# Shaping an antibody around a cupin's proline-rich loop

How does an antibody grip a stretch of protein rich in proline and glycine? Proline has no backbone NH to donate, and glycine has no side chain to hold. That was the problem posed by this cupin type-2 domain-containing protein from Bacteroidota. Every structure and binding effect here was computed, not measured.

The target: MEQNFWLFGTELKILADEQDTEGRYDLIEGTLASRVETPVHLHSKYSEKIYVLEGEFTVFTPNSAVKASMGMSVFIPANTPHVVSAGENEINRALTIASPSGFAKLIREVGTPSMSGNRPVESIDTMDRFLKLSETIGDILLSPPGGRP

The starting antibody Fv: VH: EVQLQESGPSLVKPSQTLSLTCSVTGDSITSEYWSWIRKFPGNKLEYMGYIGLSGKTYYHPSLKSRISITRDTSKNQYYLQLNSVTTEDTATYYCASNNVFVWGAGTTVTVSS VL: DIVLTQSPATLSVTPGDSVSLSCRASQSVKLILHWYQQKSHESPRLLIKYVNYRESGIPSRFSGSGSGTDFTLSINSVETEDFGMYFCQQSYGNSITFGGGTKLEIK

The predicted pose of the binder on its target:
């Protein structure tokens, strides 16, 4: 089973999923290059705890911006619109605990497997697969890139 | 704090091109996506399109053949061009940012001979 | 396109009354619905985003509720500065549309 994926410019490694945890949580390691950020989105079926391993992230939520560096963490409740934005460092890494399980399934179904760490060419097919699956998983895009919640 | 201000002609003749400028202060034009919205007589609002972080654009399908949104990062401005206007394009035009949460003051454009 | 239908088209009230404005979507927009106020000769002002997040500086008499296809903006004890147009707007996925508006006017 593949454990490393590329999704929307982010390298994601699945460290634990619903099979490991009996559906209680997923543990995901994410690596983002300088200034890479997610679209505005929300997760309707799980919360996230982000723990920074290296570099810096800013988490934007409605009416809030929380900056976190190595050793700091940010909690994002379910149904909370947010953006995760990497800082200026060449490499920014964090763990994400998604509770209950759900995020790993999205990654496996929409992400592009990465066997050697090579960044694949992002295709329009990835967005189409995401949109098709999003209603089932409950992960919802809320703006084009560059938005703020 | 982001502020947006529209500028351009208030009167355009049918078949001409409508050109508007949005001047942005308080943020870099490359840090967000930037929208154009218009309000017709009778209070109907129409989302026209945006220009994004990379300069990629989105246009409402009903306008796709006539609309162009561009930007000039050195002036911190972005622009609307609407070709082949008719009297049905008479509206107040707004630029907007931050998921269309922040609106400019608006500029009223009348299309008339 | 996702159609937003606002009702009533006009609501005539006396200051101090409490009112509710309706916005109905043609398909589910989950919680991705926002409310704006627009007074004469002004641009729209954001009141509430994502159903119930009141924007900074907006009085607590404004509140929002709903999900899916049915949404409500409530104004407790309308004040004279509240008269004007109210619009709902959705941004579910890559779609952005607005409602036709409700005019709140003095009785």
């Amino acid at each position: 089973m593949e454990q490393n994926f590329w999704l929307f410019g982010t390298e994601l490694k699945i460290l634990a999923d619903e099979q490991d945890t009996e559906g209680r949580y997923d543990l995901i390691e994410g690596t983002l290059a300088s200034r890479v950020e997610t679209p505005v989105h929300l997760h309707s079926k799980y919360s996230e705890k982000i723990y920074v391993l290296e570099g810096e992230f800013t988490v934007f939520t409605p009416n809030s911006a929380v900056k976190a560096s190595m050793g700091m963490s940010v909690f994002i409740p379910a149904n909370t619109p947010h953006v995760v934005s990497a800082g200026e460092n060449e490499i920014n890494r964090a763990l994400t605990i998604a509770s209950p399980s759900g995020f790993a399934k999205l990654i496996r179904e929409v992400g592009t497997p990465s066997m050697s760490g090579n960044r694949p060419v992002e295709s329009i097919d990835t967005m189409d697969r995401f949109l098709k699956l999003s209603e089932t998983i409950g992960d919802i895009l809320l703006s084009p890139p560059g938005g703020r919640p | 704090e982001v502020q947006l201000q529209e500028s351009g002609p208030s009167l355009v003749k049918p078949s001409q091109t409508l050109s508007l400028t949005c001047s942005v202060t308080g943020d870099s034009i490359t840090s967000e996506y930037w929208s154009w919205i218009r309000k017709f007589p009778g209070n109907k609002l129409e989302y026209m399109g945006y220009i994004g972080l990379s300069g990629k654009t989105y246009y409402h399908p009903s306008l796709k053949s006539r609309i162009s949104i561009t930007r000039d990062t050195s002036k911190n401005q972005y622009y609307l061009q609407l070709n082949s206007v008719t009297t049905e394009d008479t509206a107040t035009y707004y630029c907007a940012s931050n998921n269309v949460f922040v609106w400019g003051a608006g500029t009223t454009v009348t299309v008339s001979s | 396109d996702i159609v937003l239908t606002q009702s009533p088209a006009t609501l005539s009230v006396t200051p101090g009354d409490s009112v509710s404005l309706s916005c109905r979507a043609s398909q589910s927009v989950k919680l991705i619905l926002h409310w704006y106020q627009q007074k004469s000769h002004e641009s729209p002002r954001l009141l509430i985003k994502y159903v119930n997040y009141r924007e900074s500086g907006i009085p607590s008499r404004f509140s929002g509720s709903g999900s899916g296809t049915d949404f409500t903006l409530s104004i407790n004890s309308v004040e004279t500065e509240d008269f004007g147009m109210y619009f709902c707007q959705q941004s579910y996925g890559n779609s952005i549309t607005f409602g036709g508006g409700t005019k709140l006017e003095i009785k």

Numbering runs sequentially along each chain, and antibody residues are marked heavy or light.

## Round 1: heavy E32Q + Y33H + N99V + V100G

These changes to CDR-H1 and CDR-H3 sharply lowered predicted affinity. Heavy Y33 had lain against target S143, P144, G146 and G147, while heavy N99 hydrogen-bonded to the target's R148 backbone. Histidine offers less surface, and valine's side chain cannot hydrogen-bond, but no reliable pose emerged to test either explanation.

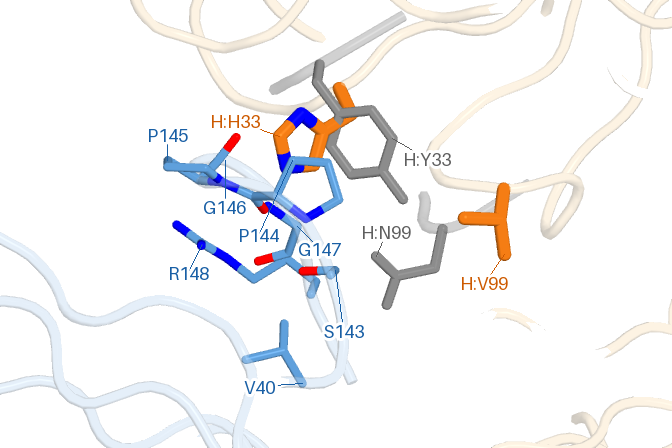
Heavy Y33H + N99V overlaid on the earlier pose near target S143–R148, with old side chains gray, new ones orange and target residues blue. The close-ups each come from a single predicted structure, whose polar contacts are dashed; the text follows the consensus of the predictions, so the two can differ.

## Round 2: heavy L53R + light L31I + I32T + S91A

Together, these were expected to help, and the variant became the current lead. In CDR-H2, heavy R53 kept leucine's packing on target P145 and G146 and added a salt bridge to E37. In CDR-L1, light I31 traded target N79 for the more hydrophobic L42 and P81. Light T32 stayed against target L142, which light A91 only grazed. The new charge pair and nonpolar packing plausibly both contributed.

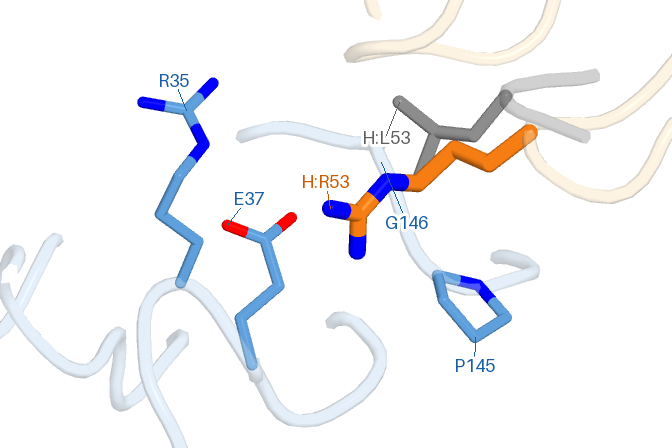
Heavy L53R beside target R35, E37, P145 and G146.

## Round 3: heavy R53D + N99D

With two aspartates introduced, predicted affinity fell steeply. Heavy D53 lost the salt bridge and brought a like charge toward target E37, probably an unfavorable pairing. Heavy D99 lost the hydrogen bond to the target's R148 backbone.

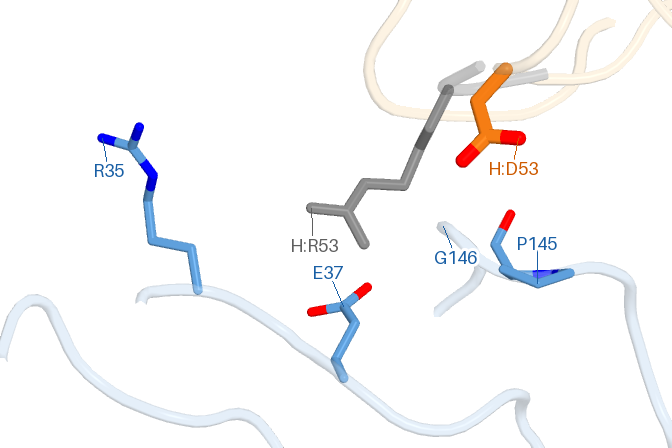
Heavy R53D beside target E37, P145 and G146.

## Round 4: heavy Y33S + light Y53H

Replacing these tyrosines was expected to hurt badly. Heavy Y33 had covered the target loop around P144, and light Y53, in CDR-L2, had rested on target P62. Broad rings suit proline's surface, so smaller replacements may have left gaps, though the variant could not be placed with confidence.

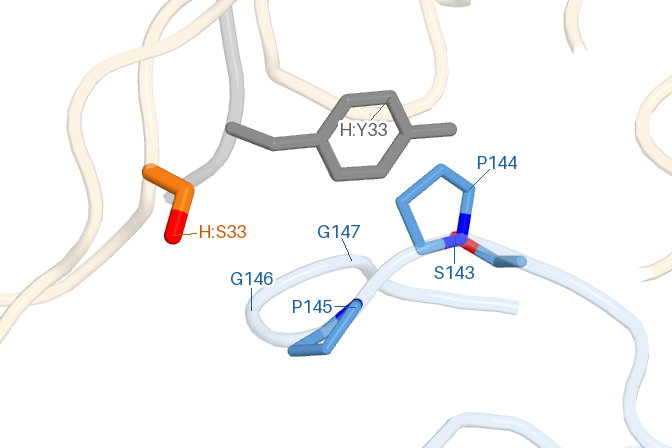
Heavy Y33S near target S143–G147.

## Round 5: light Y50S + Y53N

Stripping both rings from CDR-L2 brought a large drop in predicted affinity and no dependable pose. Light Y50 had spanned target P62, P81, L142 and P149, with light Y53 sharing P62. Small polar side chains presumably could not cover this hydrophobic patch.

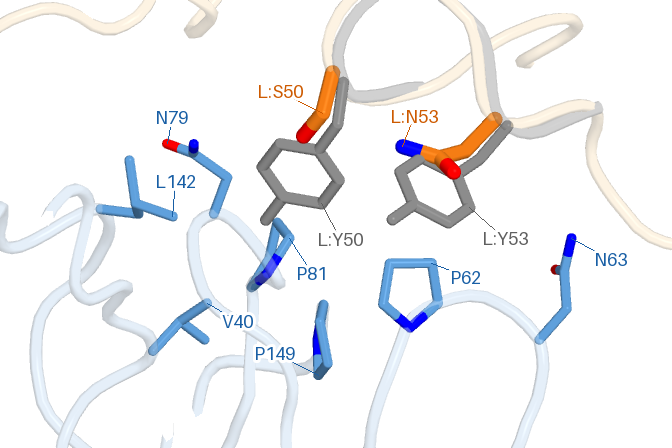
Light Y50S + Y53N laid onto the earlier pose near target P62, P81, L142 and P149.

## Round 6: heavy N99Q + F101N

This CDR-H3 pair was expected to hurt greatly, and the binding arrangement became uncertain. Glutamine's extra length may have spoiled heavy N99's bond to the target's R148 backbone. Heavy F101 had only brushed target R148 and P149, but might have supported its own loop.

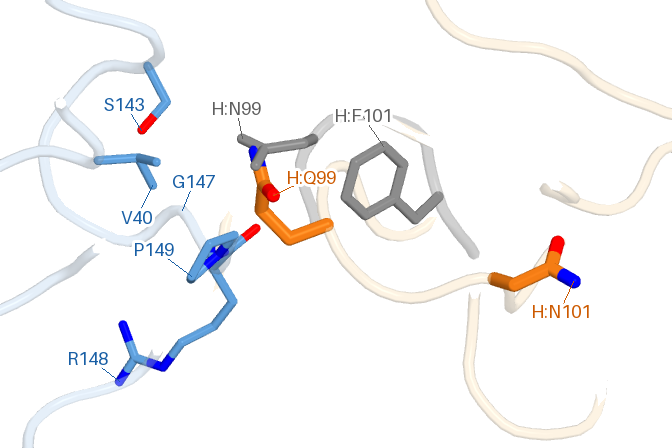
Heavy N99Q + F101N superimposed on the earlier pose near target G147–P149.

## Round 7: heavy F101Y + light G93P

Predicted affinity fell with these CDR-H3 and CDR-L3 changes. Heavy Y101 packed against target P149, but light P93 made only glancing contacts, heavy N99 lost its hydrogen bond, and heavy R53 left target P145. The new packing apparently did not repay losses elsewhere.

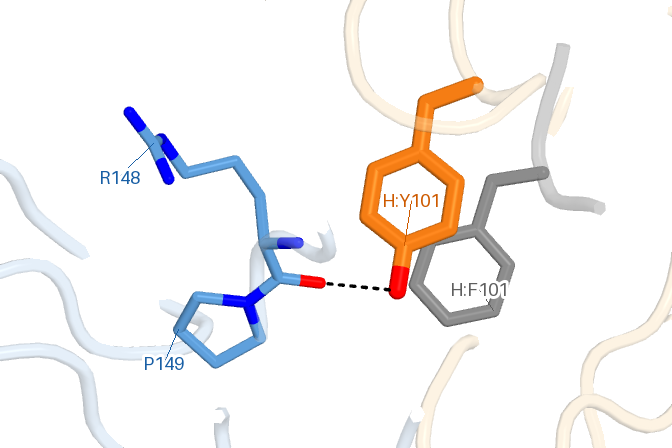
Heavy F101Y beside target R148 and P149.

## Round 8: heavy Y33M + light Y50S

Removing a tyrosine from each chain sent predicted affinity far down, leaving no trustworthy pose. Flexible methionine may have been a poor substitute for a flat ring against target P144, but light S50 also gave up the ring covering target P62 and P81, so the blame could not be divided.

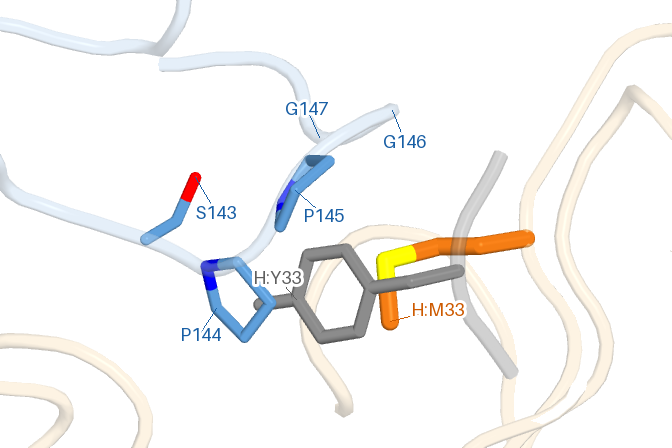
Heavy Y33M near target S143–G147.

## Round 9: heavy S54D + N99S

Predicted affinity rose with this pair, which joined the current lead. Heavy D54, in CDR-H2, made no lasting target contact, while the shorter heavy S99 preserved the bond to the target's R148 backbone. Light G93 and N94 gained backbone-to-backbone hydrogen bonds with target L141. That pairing may have outweighed the loss of heavy R53's salt bridge and heavy N98's bond to target R148.

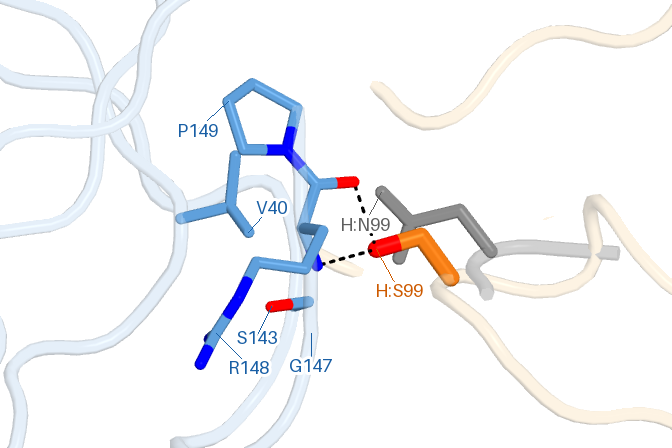
Heavy N99S near target G147, R148 and P149.

## Round 10: heavy S31G + R53L + S99A + light Y50E

This combination was expected to hurt severely and yielded no credible pose. Heavy S31 had scarcely met the target, but the other changes removed heavy R53's positive charge near target E37, took away heavy S99's bonding hydroxyl, and put an acid where light Y50 had covered prolines. Any could have mattered.

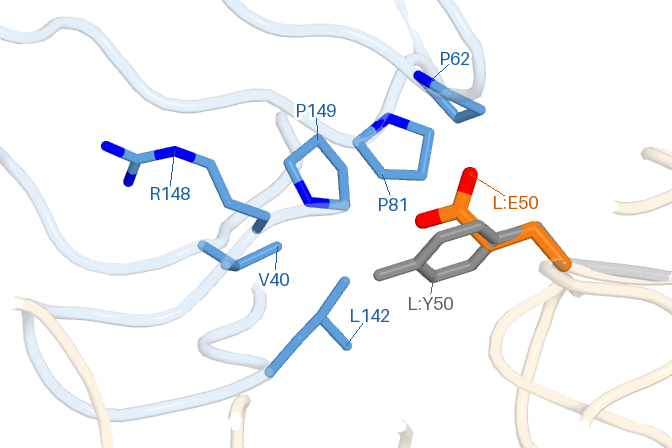
Light Y50E laid onto the earlier pose near target P62, P81, L142 and P149.

## Round 11: heavy Y50F + S99G + light Y50Q + G93N

Here predicted affinity plunged. Heavy F50, in CDR-H2, still packed on target P144, but heavy G99 lost its hydrogen bond and light Q50 retained only target P81. Light N93 turned to target L131 and S134, and the backbone pairing with L141 vanished. Those losses seemingly overwhelmed heavy R53's restored salt bridge.

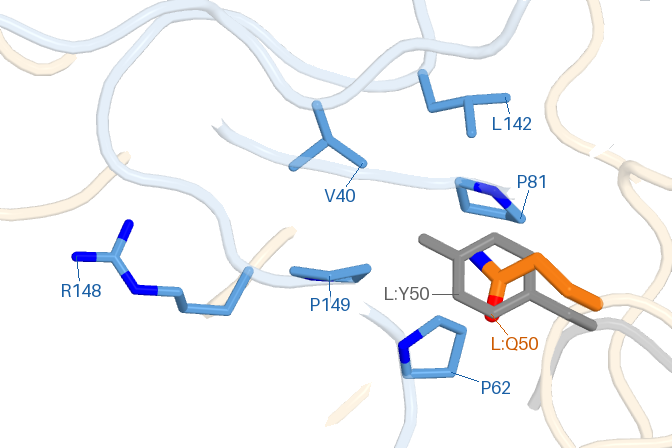
Light Y50Q near target P62, P81, L142 and P149.

## Round 12: heavy W34F + light N94L

These changes were expected to help and were carried into the current lead. Light L94 kept the backbone bond to target L141 and extended its packing from S143 to M127, L141 and L142, a nonpolar surface well suited to leucine. Heavy R53's salt bridge also returned. Heavy residue 34, in CDR-H1, had no steady target contact either way, though an indirect effect remained possible.

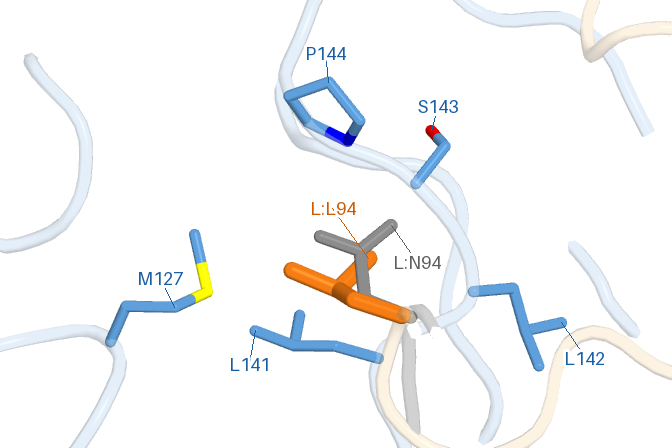
Light N94L beside target M127, L141, L142 and S143.

## Round 13: heavy R53K + S99N + light A91S + L94N

Adding lysine and reverting three earlier changes lowered predicted affinity. Heavy K53 kept the salt bridge to target E37 but lacked arginine's hydrogen bond to the R35 backbone. Heavy N99 and light S91 made no steady contact, and light N94 lost both the hydrophobic packing and the backbone bond. Keeping the charge pair was evidently not enough.

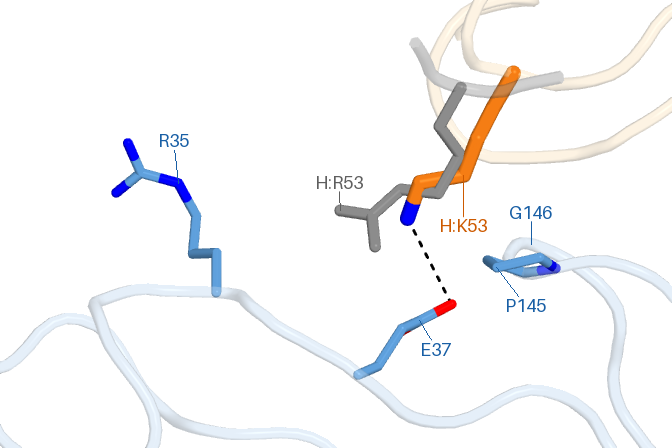
Heavy R53K beside target R35, E37, P145 and G146.

## Round 14: heavy Y50E + R53L

The CDR-H2 pair was expected to hurt considerably. Heavy E50 hardly reached target P144, where the ring had packed. Heavy L53 still lay against target P145 and G146, but could supply neither the E37 salt bridge nor the R35 backbone bond.

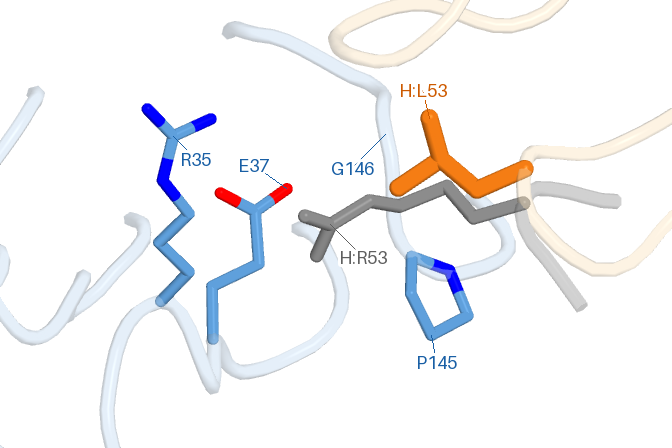
Heavy R53L beside target R35, E37, P145 and G146.

## Round 15: heavy S99N + light G93I

With larger side chains at both positions, predicted affinity declined. Heavy N99 lost the bond to target R148, although asparagine had made it in earlier designs. Light I93 packed on target L131 instead of pairing with the L141 backbone, and light L94 lost target M127. Bulk at light 93 probably displaced CDR-L3.

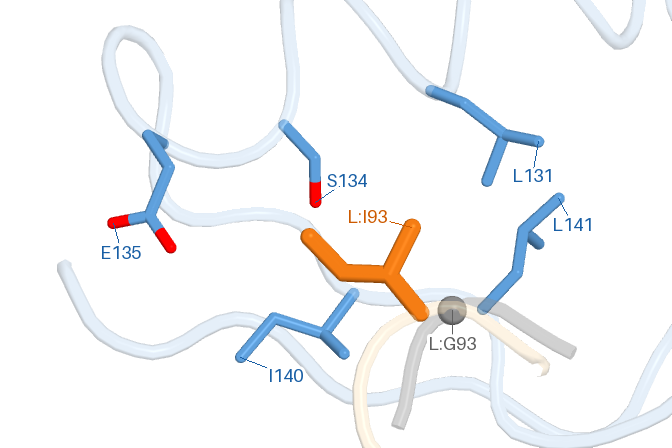
Light G93I near target L131, S134 and L141.

## Round 16: heavy E32Y + light K49V

These changes cut predicted affinity heavily. Heavy Y32 gained packing on target G146, and heavy Y33 a backbone bond to it. But light K49, a framework residue, had packed on target P62 and P149 and hydrogen-bonded to the P149 backbone. Short, nonpolar valine merely grazed P62, which seemed the likelier cause.

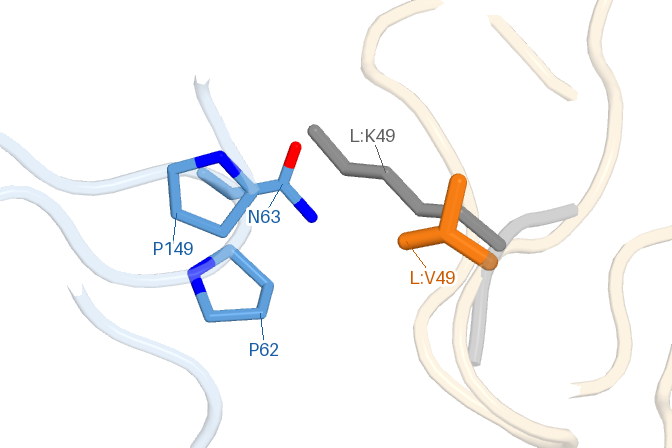
Light K49V near target P62, N63 and P149.

## What this target wants from a binder

The best design came from round 12, with a confidently modelled interface and predicted affinity far above the start. It carried heavy W34F + L53R + S54D + N99S and light L31I + I32T + S91A + N94L.

Its sequence: VH: EVQLQESGPSLVKPSQTLSLTCSVTGDSITSEYFSWIRKFPGNKLEYMGYIGRDGKTYYHPSLKSRISITRDTSKNQYYLQLNSVTTEDTATYYCASNSVFVWGAGTTVTVSS VL: DIVLTQSPATLSVTPGDSVSLSCRASQSVKITLHWYQQKSHESPRLLIKYVNYRESGIPSRFSGSGSGTDFTLSINSVETEDFGMYFCQQAYGLSITFGGGTKLEIK

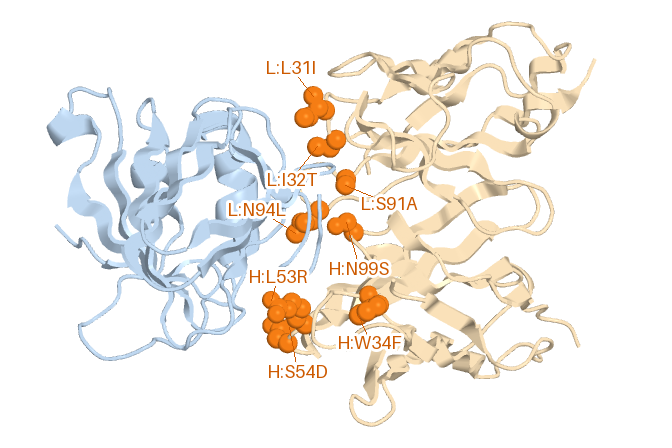
The final complex, with the target pale blue, the antibody pale orange and changed side chains as orange spheres.

Changes always came in groups, so individual preferences remained inferences. The predictions favored aromatic rings against the target's prolines: heavy Y33 and Y50 at P144, and light Y50 and Y53 around P62. They favored aliphatic side chains at light 31, against target L42 and P81, and at light 94, against M127, L141 and L142.

For polar contacts, they favored arginine at heavy 53, reaching target E37 and the R35 backbone, and serine at heavy 99, bonding to the R148 backbone. Light K49 reached the target's P149 backbone, while glycine at light 93 apparently left room for backbone pairing with L141.

What the predictions disfavored was trading those rings for small or charged residues, placing an acid near target E37, shortening light K49, or crowding light 93.